A binder for this site on the translation repressor RelE from Gallibacterium anatis has to cover a largely helical patch of aromatic and aliphatic side chains while accommodating the lysines and aspartate that lie among them. Nonpolar groups gain from being shielded from water, whereas charged groups pay for it unless they find a partner.

The target sequence was: MAKFNLNAKNSFKRDAKKNLDLFFTAEWLEVINCLVNRISMPDKYCDHQLKGKLKVFRKCHVRPDLLLVYSVNEKLKQIELIRLASHSDLF

The starting binder was this nanobody: EVQLVESGGGLVQTGDSLRLSCAASGSLSSDYWMAWFRQAPGKQRELVARVDDDLITKYADFAKVRFTISRDTAKQTVYLQMSSLRPEDTAVYYCAVVDNFIAYWGQGTQVTVSS

Predicted complex (target, then binder):
Amino acid sequence: MAKFNLNAKNSFKRDAKKNLDLFFTAEWLEVINCLVNRISMPDKYCDHQLKGKLKVFRKCHVRPDLLLVYSVNEKLKQIELIRLASHSDLF
Amino acid sequence: EVQLVESGGGLVQTGDSLRLSCAASGSLSSDYWMAWFRQAPGKQRELVARVDDDLITKYADFAKVRFTISRDTAKQTVYLQMSSLRPEDTAVYYCAVVDNFIAYWGQGTQVTVSS
């Protein structure tokens, strides 16, 4: 079926401006390819669902100290990019 | 669907200048940024310079003094002015654009600097 669309919240766009070099990397391309095609990410990205009230969101490590927070809307076939930040900036 | 065409590479001598150009075809959003990378034989691809949608630039240390990145937004084109070229600048130079957080790459243009 069709690939999922990629959308970004304003919070992600602000975070992205602090990490512009990331978007040229093979790691980012691999993560985005997995998300858009709904493929399981390699284990090194540590992709998992968040707990509790945040369980609609997922988190992965694009780099060891750089986390992507996103959500998947299966009905709209949409990936929402929410945050891109270090652990300390998120928590 | 986005395609990038580099031009301006070639064989030059130490001390020469070159200007690289890269035009992106296709529809881009309003919030894209462009960059030049290079890759010498046997080495990893490395950033030379980038310019974002607010015209903020970043240069690799080796490029800060001798190279200038600029863009013409109306033409969806990025330039790299290289001066005082040295043999160690010999590499394939790649243009890249990030649009909607996805990178697209050109096929590269060879720059060869003879001593």

None of these binders was made or tested; all structures and binding effects were computed. Numbering runs sequentially along each chain and follows no antibody scheme.

In the starting model, the binder's Phe101, in CDR3, lay against target Ala8, Phe12, Ala16, Phe23 and Trp28, and its backbone hydrogen-bonded to that tryptophan. Target Phe24 was surrounded by binder Trp33, Ala35, Phe37, Ala96, Val98, Ala103 and Trp105. CDR2 supplied the salt bridges, with Asp52, Asp53 and Asp54 reaching target Lys17, and Arg50 and Lys58 reaching target Asp21.

The first variant, A35S in CDR1, was a predicted regression from the starting design. Alanine had touched target Phe24, but serine kept no consistent contact. Binder Lys58 also lost its salt bridge to target Asp21, although binder Trp33 now reached target Ala16. A hydroxyl was probably a poorer neighbour for the phenyl ring than a plain methyl group.

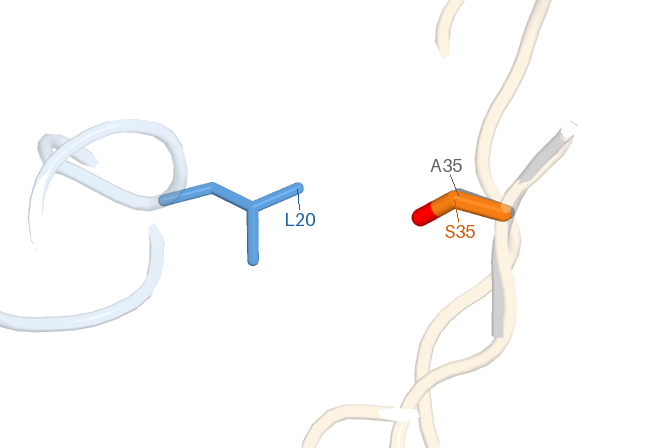
A35S near target Leu20, with the old binder overlaid on the new pose, the old side chain in gray, the new in orange and the target in blue. In every panel, a dashed line is a polar contact in that particular model; some don't hold up in repeat predictions, and the text doesn't count them.

Judged against the starting design, the variant combining N100E and F101L in CDR3 had a far looser predicted hold. Asn100 had only grazed target Leu6, whereas Phe101 had sat among the target's aromatic rings. The variant could not be placed reliably, so its contacts were unknown. Loss of the ring was a plausible cause, but could not be separated from the added charge.

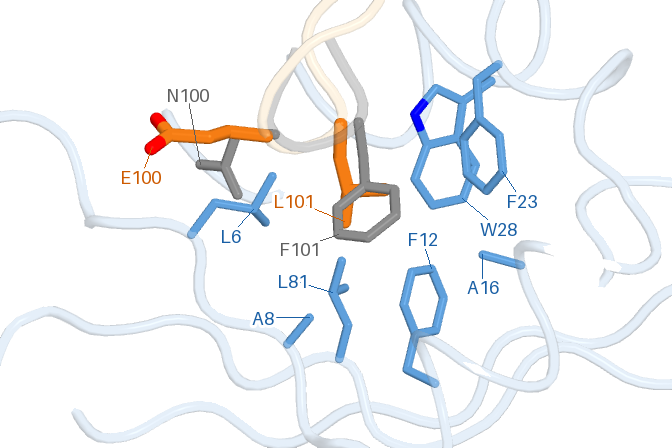
N100E and F101L overlaid on the earlier pose, with target Leu6, Phe12, Phe23 and Trp28.

With V98I in CDR3, predicted binding deteriorated sharply. Isoleucine contacted target Phe23 and Phe24 just as valine had, and binder Trp33 gained a contact with target Ala16. There may have been little room for an extra carbon, but the contacts did not explain the loss.

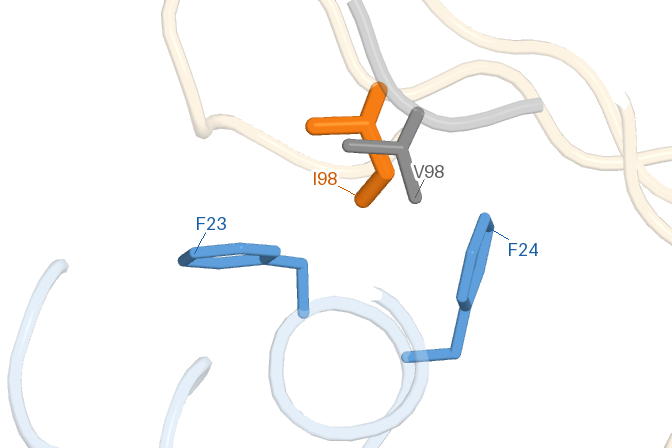
V98I beside target Phe23 and Phe24.

F101I alone was a large predicted regression from the starting design. No dependable model of the complex emerged to show what replaced the contacts with target Phe12, Phe23 and Trp28. Since isoleucine is also strongly hydrophobic, the size and flat face of the ring seemed to matter here.

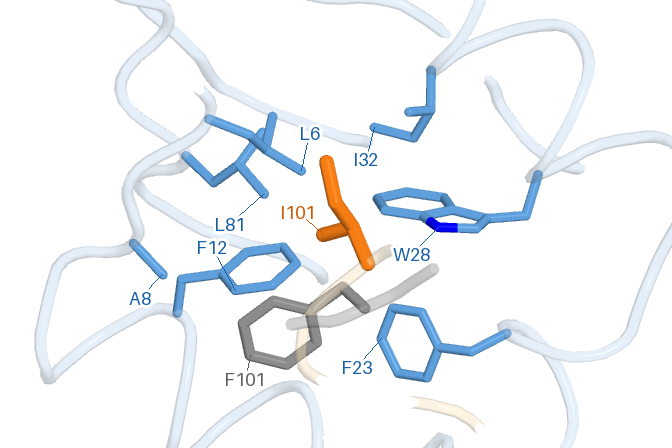
F101I overlaid on the earlier pose, among target Ala8, Phe12, Phe23 and Trp28.

The modelled hold of the D53E variant was far looser than that of the starting design. Asp53 in CDR2 had formed a salt bridge with target Lys17, and with glutamate the binder's position became uncertain. The charge was unchanged, which suggested that side-chain length mattered, either for the ion pair or for the shape of the loop.

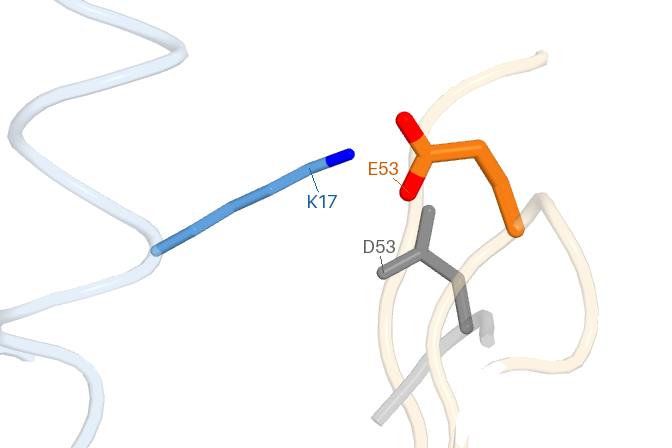
D53E with target Lys17.

With W33H in CDR1, predicted binding improved over the starting design. Tryptophan had rested on target Leu20, Phe23 and Phe24. Histidine gave up Phe23, kept the others and added a hydrogen bond to the backbone of Leu20, which may have more than repaid the smaller surface. This variant became the best design so far.

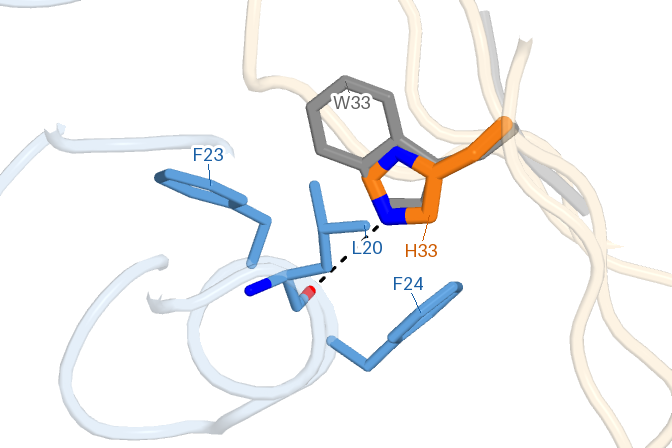
W33H beside target Leu20, Phe23 and Phe24.

Adding V98Y and F101V together gave a large predicted regression from that design. Val98 had touched target Phe23 and Phe24, and Phe101 the neighbouring aromatic pocket, but the variant had no reliable bound arrangement. A ring at 98 apparently did not make up for removing one at 101, though either substitution could have done the damage.

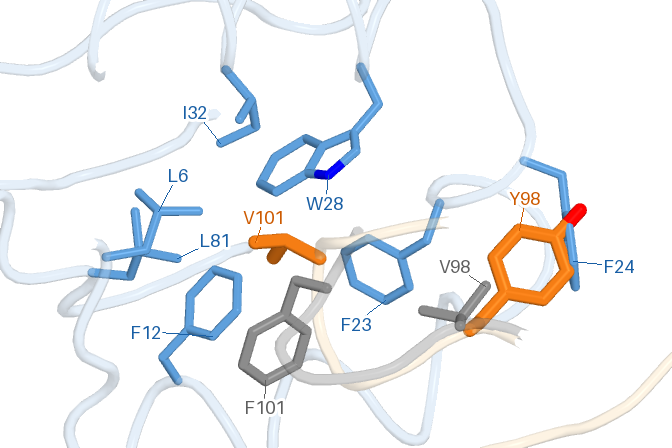
V98Y and F101V overlaid on the earlier pose, with target Phe12, Phe23, Phe24 and Trp28.

Against the best design so far, the D52T variant's predicted hold was much looser. Threonine preserved this CDR2 position's contact with target Leu20 but could not form the salt bridge to Lys17. Binder His33 also lost its hydrogen bond and its contact with target Phe24, and binder Arg50 came away from target Leu20. The aspartate may therefore have helped to seat its neighbours as well.

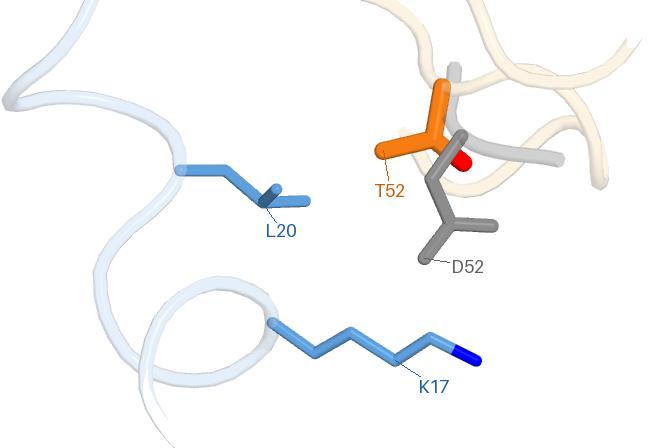
D52T with target Lys17 and Leu20.

With H33W in CDR1 and A103V in CDR3, computed binding deteriorated relative to the best design so far. The restored tryptophan touched target Leu20 and Phe23, without histidine's hydrogen bond or its Phe24 contact. Valine kept alanine's contact with target Phe24 and also reached Leu29. Undoing the earlier gain could account for the result, leaving the valine's own effect unclear.

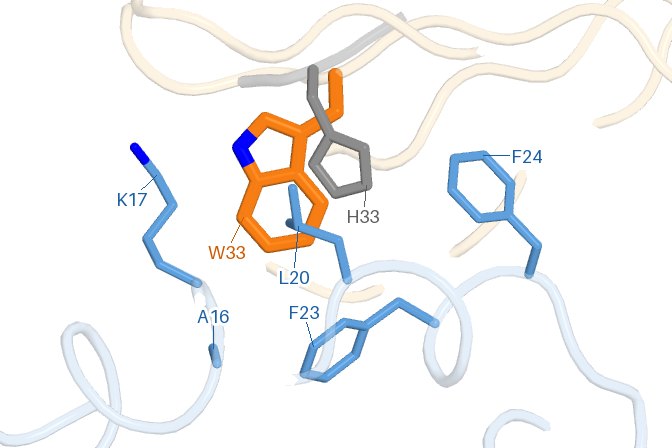
H33W among target Ala16, Lys17, Leu20, Phe23 and Phe24.

I102R in CDR3 brought essentially no predicted change from the best design so far. Isoleucine had touched target Leu6, while arginine lay against target Ile32 and brought its positive charge near target Lys3. The position seemed tolerant, or the effects cancelled, and Ile102 was retained.

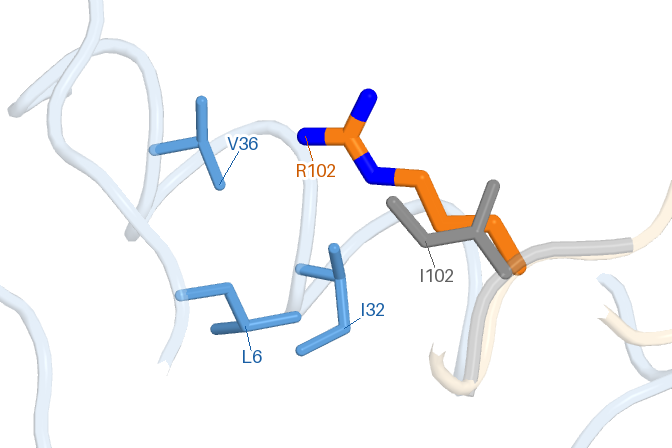
I102R with target Leu6, Ile32 and Val36.

The F101Y variant's predicted hold was firmer than that of the best design so far. Tyrosine contacted the same target residues, Ala8, Phe12, Ala16, Phe23 and Trp28, and kept the backbone hydrogen bond to Trp28. This fitted a preference for an aromatic ring, although no new contact explained what the hydroxyl added. Tyr101 was carried forward alongside His33.

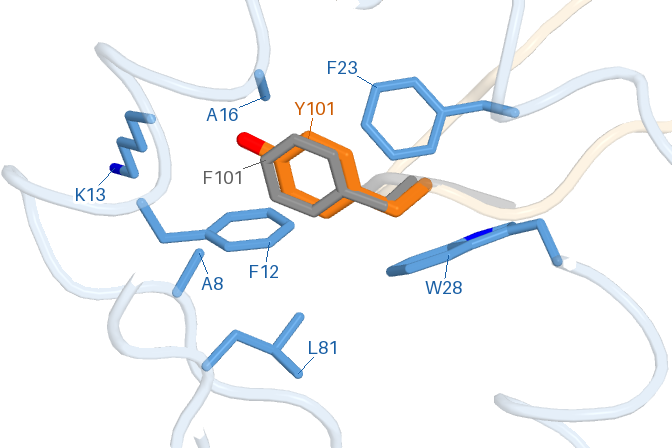
F101Y among target Ala8, Phe12, Ala16, Phe23 and Trp28.

With S29F and H33L, both in CDR1, predicted binding improved over the best design so far. Neither serine nor phenylalanine at 29 engaged the target consistently. Leucine lost histidine's hydrogen bond but stayed against target Leu20 and Phe24, natural partners for an aliphatic side chain, so that bond was evidently dispensable. Elsewhere, binder Asn100 gained a hydrogen bond to the backbone of target Leu6, and binder Arg50 lost its packing against target Asp21 while keeping the salt bridge. Neither substitution could be credited alone, and both were carried forward.

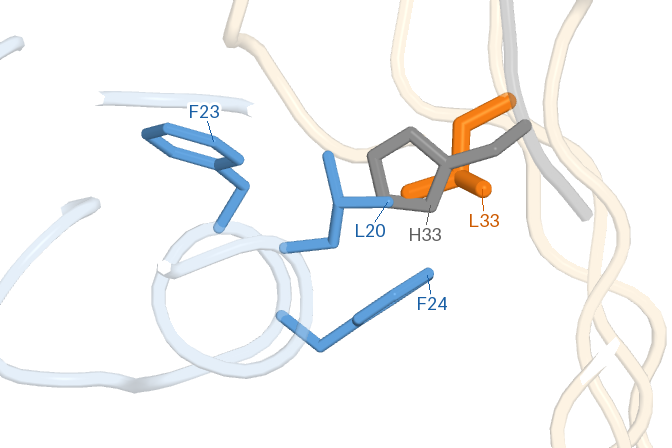
H33L beside target Leu20, Phe23 and Phe24.

L33I amounted to no appreciable predicted change from this new best design. Isoleucine kept the contact with target Leu20 but no longer reached Phe24. A nonpolar side chain of this size against Leu20 appeared to be enough, and leucine stayed.

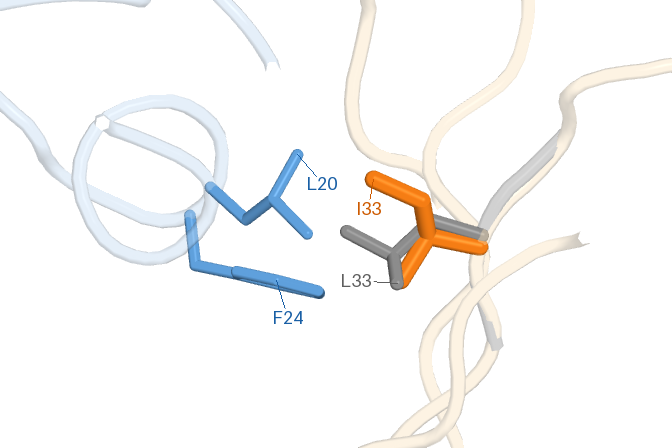
L33I with target Leu20 and Phe24.

Judged against the best design so far, the L33G variant had a far looser modelled hold. With no side chain at 33, the contacts with target Leu20 and Phe24 disappeared, and binder Asn100 lost its hydrogen bond to target Leu6. New packing of binder Arg50 on target Asp21 and binder Ala103 on target Phe24 did not compensate. Glycine probably left nonpolar surface uncovered and may have made the loop more mobile.

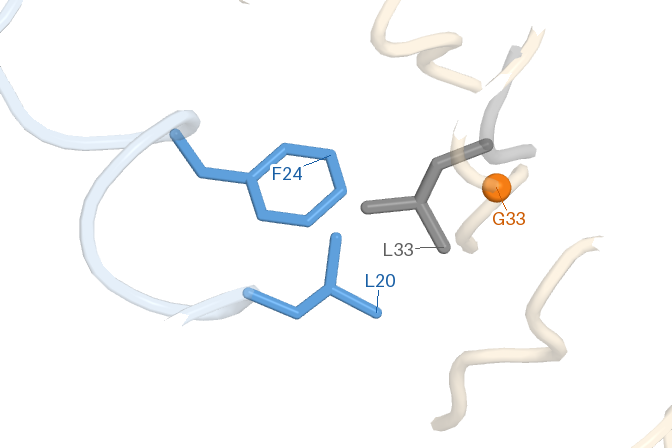
L33G with target Leu20 and Phe24.

With A96S and Y101I in CDR3, predicted binding deteriorated severely. Ala96 had touched target Phe24 and Tyr101 had occupied the aromatic pocket, but this variant gave no trustworthy model of the complex. Isoleucine at 101 had already been very costly alone in the starting design, so it may have sufficed here. The serine's share was unknown.

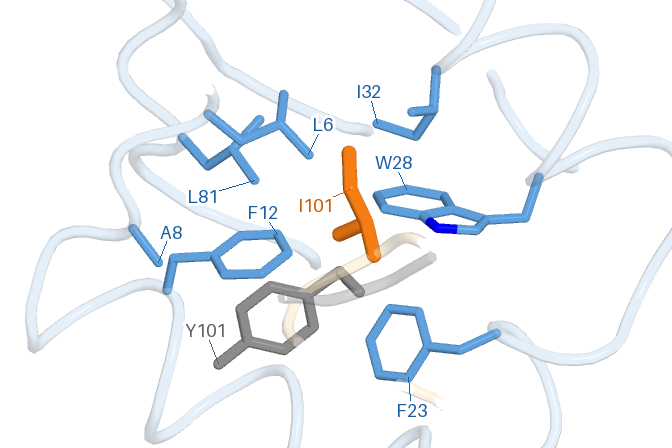
Y101I overlaid on the earlier pose, among target Ala8, Phe12, Phe23 and Trp28.

L33P was a predicted regression from the best design so far. Proline kept the contact with target Phe24 but lost Leu20, and binder Asp52 lost its salt bridge to target Lys17. The short ring and constrained backbone may have disturbed the local fit, while the remaining contact might explain why the loss was smaller than with glycine.

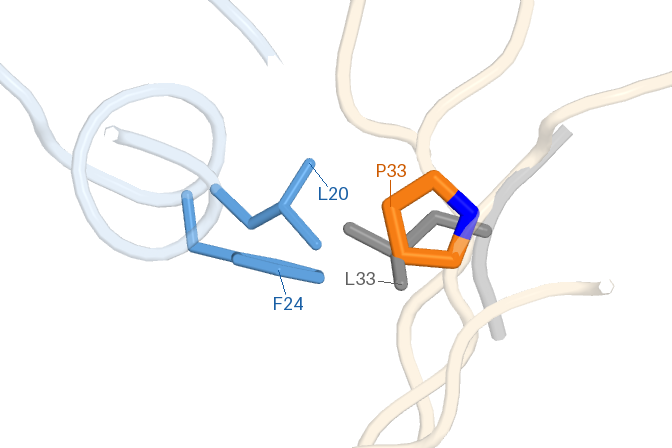
L33P with target Leu20 and Phe24.

The best design overall carried S29F, W33L and F101Y relative to the start. Its interface was modelled with confidence, and its predicted binding was far better than that of the starting design.

Its sequence was: EVQLVESGGGLVQTGDSLRLSCAASGSLFSDYLMAWFRQAPGKQRELVARVDDDLITKYADFAKVRFTISRDTAKQTVYLQMSSLRPEDTAVYYCAVVDNYIAYWGQGTQVTVSS

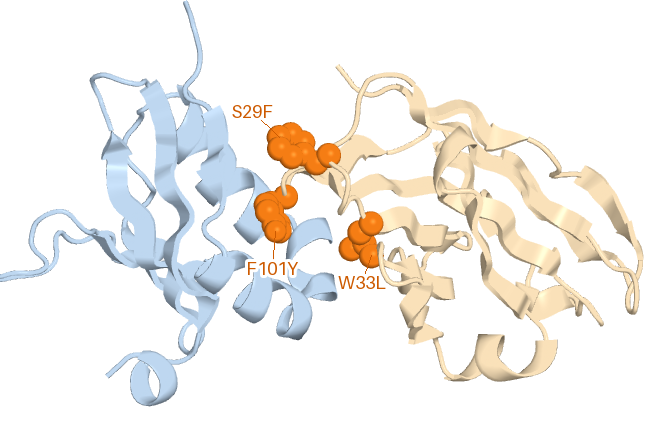
The whole final complex, with the target in pale blue, the binder in pale orange and the side chains that differ from the start as orange spheres.

Against this target, the predictions favored an aromatic ring at binder position 101, tyrosine over phenylalanine, set among target Ala8, Phe12, Ala16, Phe23 and Trp28. At binder position 33 they favored a medium-sized side chain covering target Leu20, with leucine and isoleucine about equal in designs that also carried Phe29. Around target Phe24, the best model kept a nonpolar cradle of binder Ala35, Phe37, Ala96, Val98 and Trp105. It also kept the CDR2 charges, with aspartates at 52 to 54 facing target Lys17, and Arg50 and Lys58 facing target Asp21. The predictions argued against an aliphatic residue at 101, glycine or proline at 33, serine at 35 and threonine at 52, and against even one extra carbon at 53 or 98.